The target was a bacterial flavodoxin family protein, or possibly one domain of it, with the sequence: MAQIQIVYGSNSGNTKMVCEYIAAFLSEHGHLVKIDRCEHYPEDKLSGHDLLILGCSTYEHGALEDHFRYSFWPRIQDIDLAGQKAAVVGLGDSKYDTDYNIESGRILAKYIEEHNGELVHENLMINKCPLSQLEHKVKIWVEDLNKKI

The starting design was a 71-residue minibinder with the sequence: MTKVQILQLQIAEVEAKIMKHDKKMYAQVEEMKAQGASKAEVKAFRKEKIAEHNKMNAVWNDLMAQLKAAQ

The site combined a helical stretch of the target, from Asp66 to Gln77, with loop residues including Glu39, His40 and Asp78. In what follows, target residues are always identified as such, and all others belong to the binder. On the binder's first helix, Met19, Lys23 and Tyr26 gathered around target Tyr70, with Met19 also touching target His67 and Met25 resting on target Pro74. Asp22 hydrogen-bonded to target Ser71, and Tyr26 to target Arg69.

On the second helix, Lys43 lay against target Asp78, Arg46 formed a salt bridge to that residue while touching target Gln77, and Ile50 met target Arg75. His53 hydrogen-bonded to target Arg75 and the backbone of target Glu39. Asn57 bonded to both the side chain and the backbone of target His40, against which Trp60 also rested.

All structures and binding outcomes described here were computed, and none was measured. Each mutant was built from, and compared with, the best design up to that point, called the baseline.

The first mutant modeled was Tyr26Pro + Ile50Val + Asn54Gly, and it appeared to impair binding severely. Pro26 touched target Pro74 but gave up the tyrosine's hydrogen bond to target Arg69 and its packing with target Tyr70. Val50 kept target Arg75 and reached target Glu43, while Gly54 lost the asparagine's faint contact with both. Proline and glycine both tend to destabilize helices, which may have added to the cost.

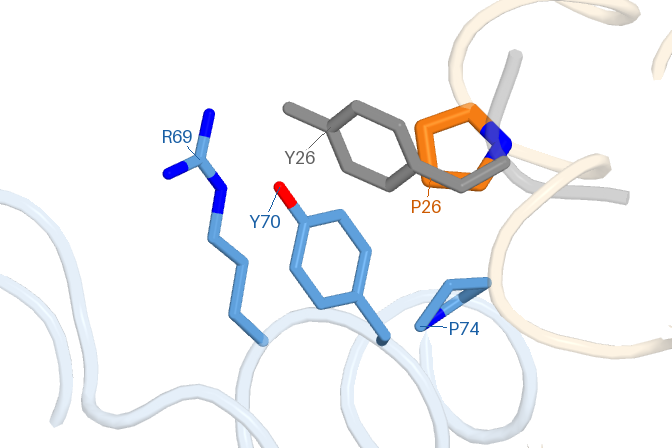
Tyr26Pro beside target Arg69, Tyr70 and Pro74, with the old side chain in gray, the new one in orange and the target's residues in blue. These views use one predicted model apiece and draw its polar contacts as dashes; a bond that most other predictions lack is treated as absent in the text.

As a result of Ile18Arg + Asn54His + Met56Ile, predicted affinity increased. Ile18 had only grazed target His40, whereas Arg18 lay against target Glu39, and His54 turned a marginal contact with target Glu43 into a hydrogen bond. Position 56 made no lasting contact before or after, and Asn57 lost its bond to the side chain of target His40. Better pairing with the acidic loop plausibly explained the gain, although no single swap could be credited. This mutant became the baseline.

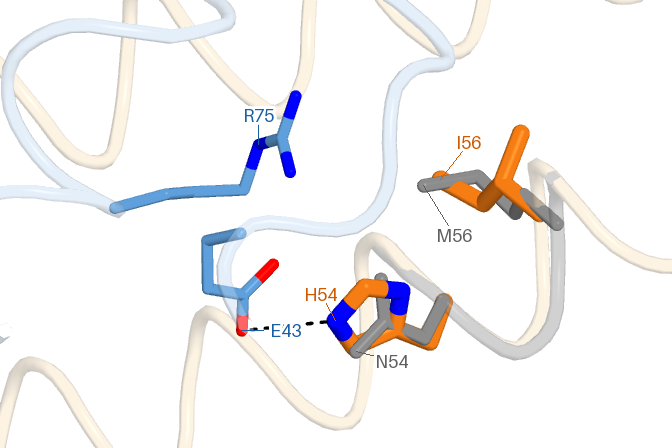
Asn54His and Met56Ile, shown with target Glu43 and Arg75.

With Tyr26Phe + Lys43Pro + Arg46Leu, the binder's computed hold on the target was far looser. The binder could not be placed reliably, so its new contacts were unknown. Phenylalanine lacks the hydroxyl that could bond to target Arg69, leucine cannot form a salt bridge with target Asp78, and proline may have distorted the second helix.

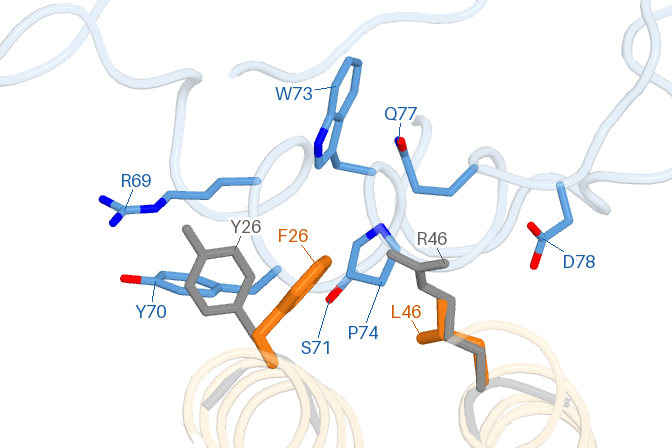
Tyr26Phe and Arg46Leu laid onto the baseline's pose, with target Arg69, Tyr70, Ser71, Trp73, Pro74, Gln77 and Asp78.

Once Tyr26Lys + Asn57Leu was introduced, binding was expected to fall far below the baseline. No dependable arrangement of the complex emerged. In the old geometry, lysine would have brought a positive charge near target Arg69, and a leucine side chain could not have bonded to the backbone of target His40, so either helix might have suffered.

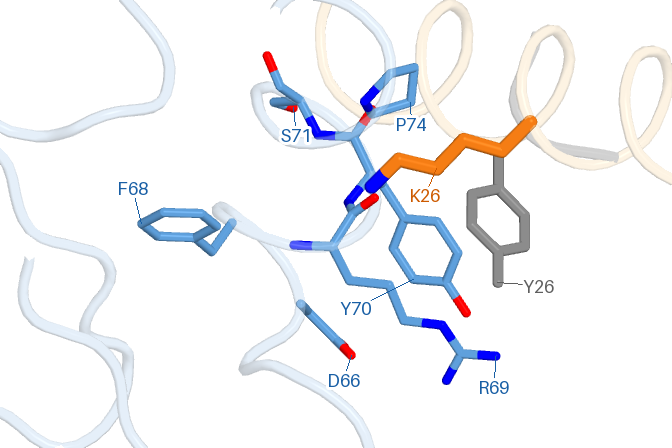
Tyr26Lys superimposed on the baseline's pose, near target residues including Asp66, Arg69 and Tyr70.

When Arg18Phe + Lys43Arg was modeled, it appeared to weaken binding greatly. Phe18 lay against target Glu39 and His40, Arg43 preserved the contact with target Asp78, and Asn57 regained its bond to the side chain of target His40. These contacts did not explain the loss, though an aromatic ring may have been a poor partner for so polar a loop.

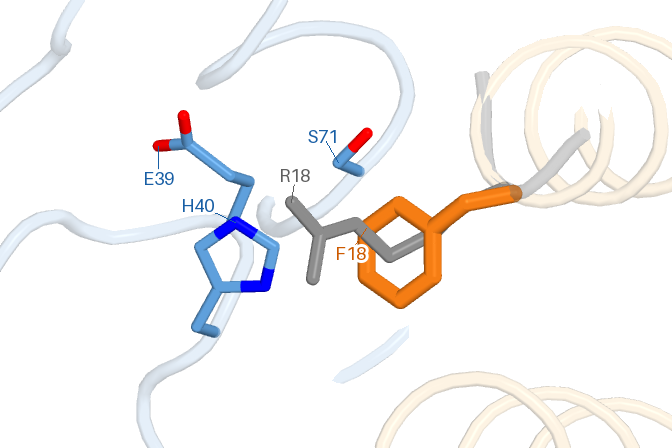
Arg18Phe, shown with target Glu39, His40 and Ser71.

Following Arg18Leu + Met19Ala, predicted affinity held about steady. Leu18 only brushed target Glu39 and His40, and Ala19 no longer reached target His67 or Tyr70, while Asn57 recovered its bond to the side chain of target His40. Neither Arg18 nor Met19 therefore seemed indispensable, although the recovered bond may have offset some loss. The swaps were not carried forward.

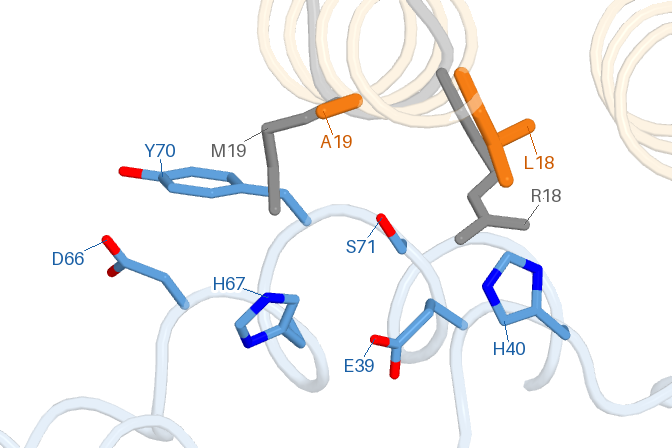
Met19Ala and Arg18Leu, shown with target Glu39, His40, Asp66, His67, Tyr70 and Ser71.

The change Lys23Asp + His54Tyr made the modeled grip on the target much looser. Lys23 had rested on target Tyr70 and His54 had bonded to target Glu43, but the mutant's position was too uncertain to show what replaced these contacts. Aspartate lacks the long aliphatic stem that lets lysine lie along a ring, and tyrosine may have been too long to reproduce the histidine's bond.

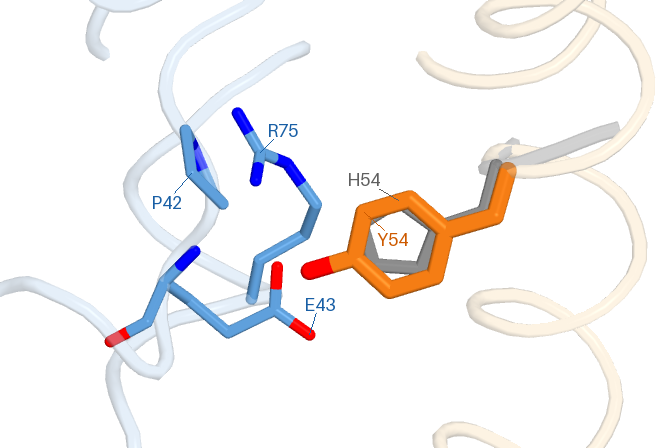
His54Tyr overlaid on the baseline's pose, with target Pro42, Glu43 and Arg75.

For Tyr26Phe + Arg46Gly + Ile50Leu, binding was expected to decrease sharply relative to the baseline. The prediction did not settle on a trustworthy complex. As in the earlier mutant containing Phe26, the groups able to bond to target Arg69 and Asp78 were removed together. A flexible glycine within the helix and a reshaped side chain beside target Arg75 could also have contributed.

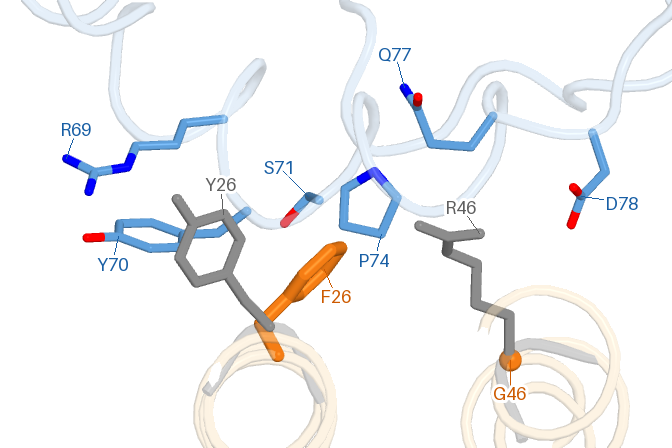
Tyr26Phe and Arg46Gly laid onto the baseline's pose, with target Arg69, Tyr70, Ser71, Pro74, Gln77 and Asp78.

Modeling of Arg18Tyr + Asp22Leu suggested badly impaired binding. Tyr18 left target Glu39 and only skimmed target Ser71. Leu22 still lay against target Tyr70 and Ser71 but could not hydrogen-bond to the serine. Elsewhere, Tyr26 lost its bond to target Arg69, and Asn57 exchanged its bond to the backbone of target His40 for one to the side chain. The disturbance thus seemed to spread beyond the swapped positions.

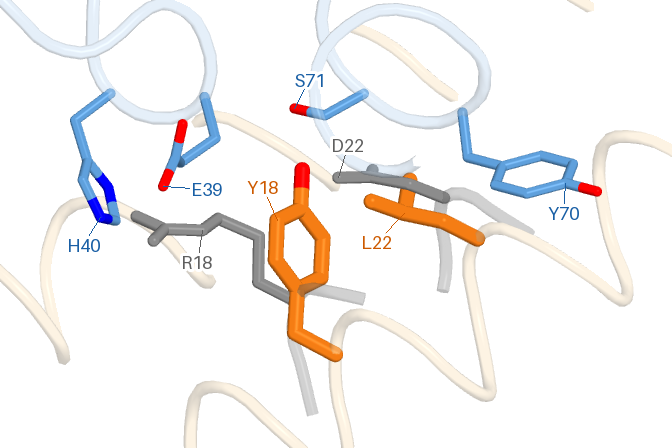
Asp22Leu and Arg18Tyr, shown with target Glu39, His40, Tyr70 and Ser71.

As a result of Lys23Met + Tyr26Pro, computed affinity dropped steeply. Met23 maintained the lysine's contact with target Tyr70, whereas Pro26 had no stable contact in place of those with target Arg69 and Tyr70. Proline, which also removes a helical backbone hydrogen bond, was the likelier cause, though it was not tested alone.

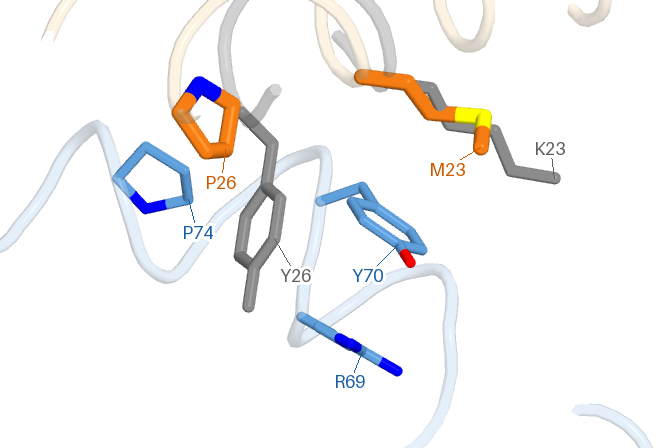
Tyr26Pro and Lys23Met, shown with target Arg69, Tyr70 and Pro74.

With Arg18Glu + Asp22Glu + Arg46Lys, the predicted hold was far weaker. No reliable binding geometry was obtained. Glu18 would have faced target Glu39 with a like charge, making repulsion a reasonable inference. The other swaps conserved charge but altered reach, which could have upset the hydrogen bond to target Ser71 and the salt bridge to target Asp78.

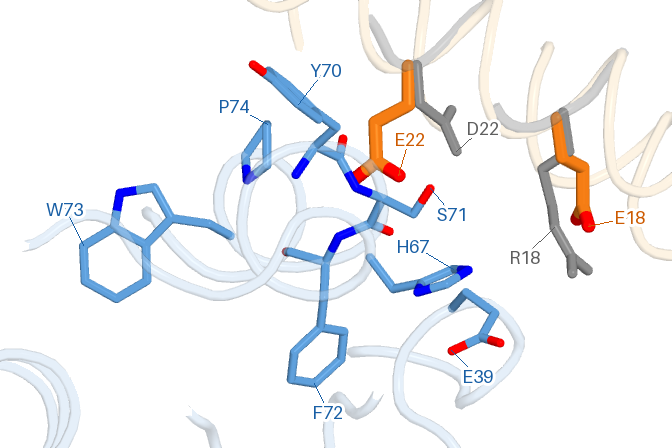
Asp22Glu and Arg18Glu superimposed on the baseline's pose, near target residues including Glu39, Tyr70 and Ser71.

Once Arg18Ile + His54Asn was introduced, binding was expected to decline greatly. These swaps restored the starting residues at the positions that had engaged target Glu39 and Glu43, and the binder could no longer be positioned with confidence. Only Met56Ile remained from the earlier improvement, so that gain evidently required Arg18, His54 or both.

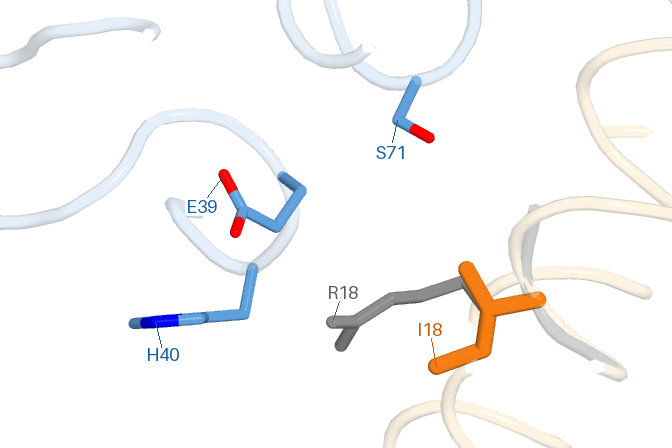
Arg18Ile overlaid on the baseline's pose, with target Glu39, His40 and Ser71.

The mutant Arg18Glu + Met19Glu + Tyr26Ile appeared, when modeled, to bind much more weakly. Its contacts could not be assigned with any certainty. The added carboxylates would have approached a surface already bearing target Glu39 and Asp66, while isoleucine offered no side-chain hydrogen bond to target Arg69. Charge repulsion may therefore have compounded a loss of packing around target Tyr70.

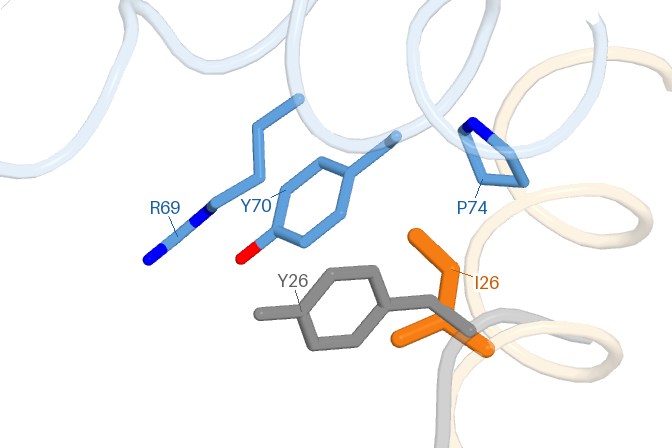
Tyr26Ile, shown with target Arg69, Tyr70 and Pro74.

Following Arg18Gln + Asn57Gln, predicted affinity rose. Gln18 traded the arginine's contact with target Glu39 for a hydrogen bond to target His40. Gln57 lay against the same histidine and bonded to its side chain, where Asn57 had bonded to its backbone. The unchanged Glu15 also gained a salt bridge to target Arg37. Glutamine can both donate and accept hydrogen bonds, which may have helped both helices engage the histidine, but the share of each swap was unresolved. This mutant became the baseline.

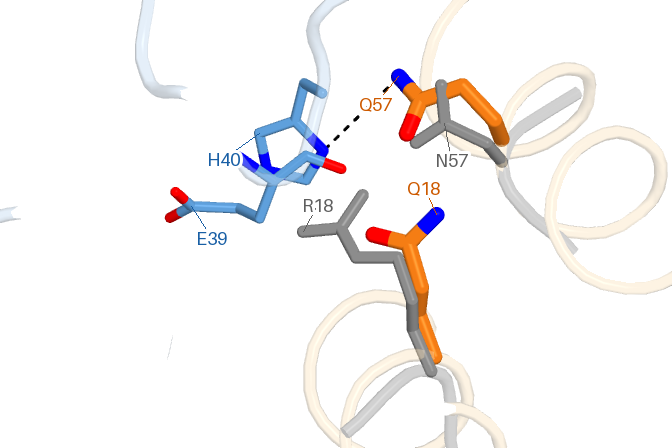
Asn57Gln and Arg18Gln, shown with target Glu39 and His40.

The change Tyr26Val + Arg46Tyr + Gln57Asn left the computed hold neither clearly tighter nor looser. Val26 kept contact with target Tyr70 but lost target Arg69. Tyr46 rested on target Pro74 instead of pairing with target Asp78, from which Lys43 also parted. In return, Asn57 bonded to both the backbone and side chain of target His40, His53 bonded to the backbone of target Glu39, Met19 reached target Asp66, and Asp22 touched target Tyr70. These gains may have balanced the losses, and Tyr26 and Arg46 were replaceable in at least this combination. The baseline was retained.

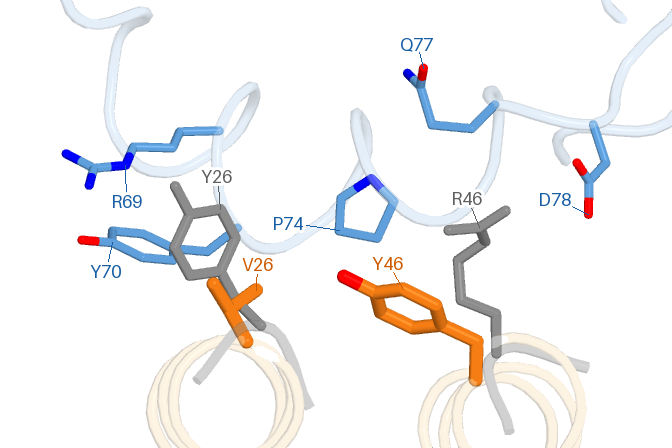
Tyr26Val and Arg46Tyr, shown with target Arg69, Tyr70, Pro74, Gln77 and Asp78.

For Met19Arg + Lys43Gln + His53Thr, binding was expected to fall far short of the baseline. The prediction gave no credible placement. Threonine was probably too short to preserve the histidine's bond and packing with target Arg75, and Gln43 removed a positive charge beside target Asp78. Since alanine had been tolerated at position 19, any harm from Arg19 more likely reflected its bulk or charge than the missing methionine.

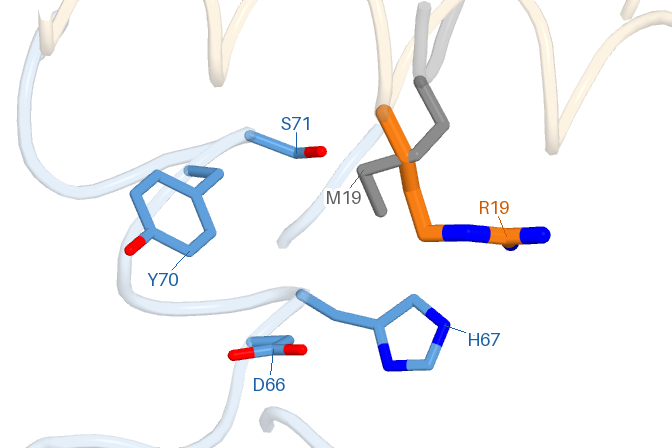
Met19Arg, shown with target Asp66, His67, Tyr70 and Ser71.

When Arg46Ala + Gln57Ala was modeled, it appeared to impair binding. Ala46 lost the salt bridge to target Asp78 and found no other partner, while Ala57 scarcely reached target His40. Gln18 now lay against that histidine without bonding to it. Asp22 gained contact with target Tyr70 and His53 bonded to the backbone of target Glu39, but these additions apparently could not make up for the shortened side chains.

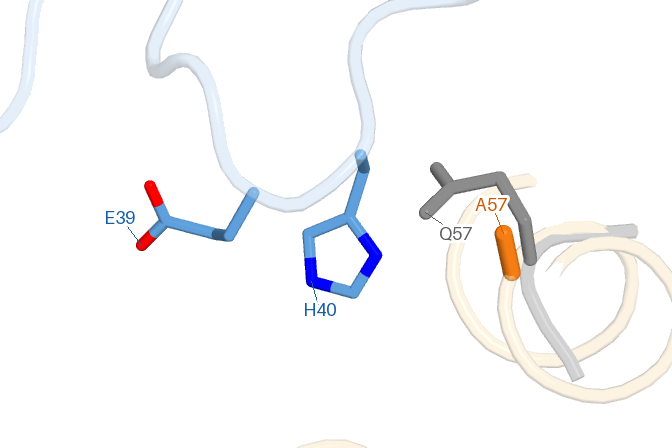
Gln57Ala, shown with target Glu39 and His40.

As a result of Asp22Ser + Lys43Tyr + Arg46Leu, predicted affinity decreased greatly. The complex was too uncertain for new contacts to be read. Both positive charges beside target Asp78 had been removed, and the shorter Ser22 may have failed to maintain the hydrogen bond to target Ser71.

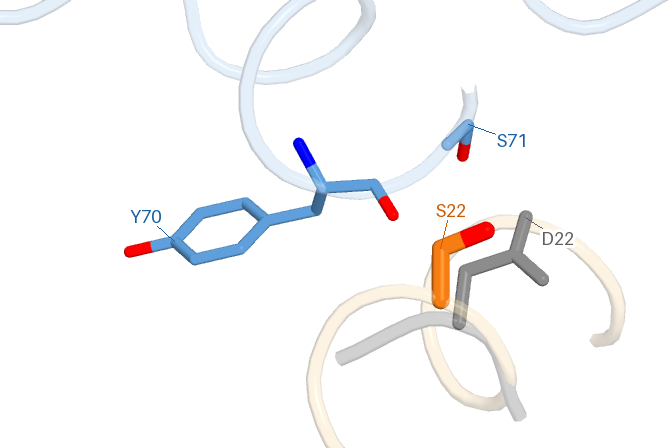
Asp22Ser laid onto the baseline's pose, with target Tyr70 and Ser71.

The best design overall differed from the start by Ile18Gln + Asn54His + Met56Ile + Asn57Gln. It was predicted to bind far better than the starting design, and its interface was modeled with confidence.

Its sequence was: MTKVQILQLQIAEVEAKQMKHDKKMYAQVEEMKAQGASKAEVKAFRKEKIAEHHKIQAVWNDLMAQLKAAQ

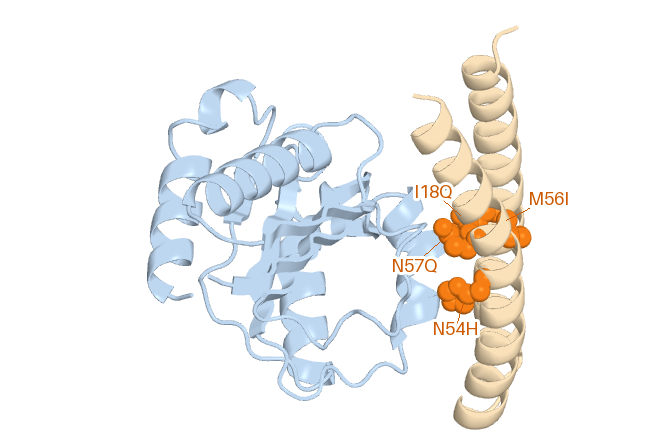
The whole final complex, with the target in pale blue, the binder in pale orange and the side chains that differ from the start as orange spheres.

Taken together, the predictions favored polar, hydrogen-bonding side chains facing the target's loop from Glu39 to Glu43, where both improvements brought new contacts. In the best design, Gln18, Gln57 and Trp60 bonded to target His40, His54 bonded to target Glu43, and Glu15 paired with the nearby target Arg37. Against the target's helical stretch, the favored arrangement kept Asp22 bonded to target Ser71, Lys23 and Tyr26 packed around target Tyr70, Met25 on target Pro74, and Ile50 and His53 on target Arg75. Lys43 and Arg46 supplied positive charge beside target Asp78. There was some latitude, since alanine at position 19, valine at 26 and tyrosine at 46 each appeared in a mutant predicted to match its baseline.

The predictions disfavored mutants that placed proline or glycine in the interface helices, acidic residues at positions 18, 19 or 23, or aromatic rings at 18 or 54. They also disfavored those that replaced Asp22 or His53, or put alanine or leucine at 46 or 57, and every mutant lacking Tyr26 except the one with valine. Because the swaps were always made in groups, these preferences were firmer for the combinations tested than for any single residue.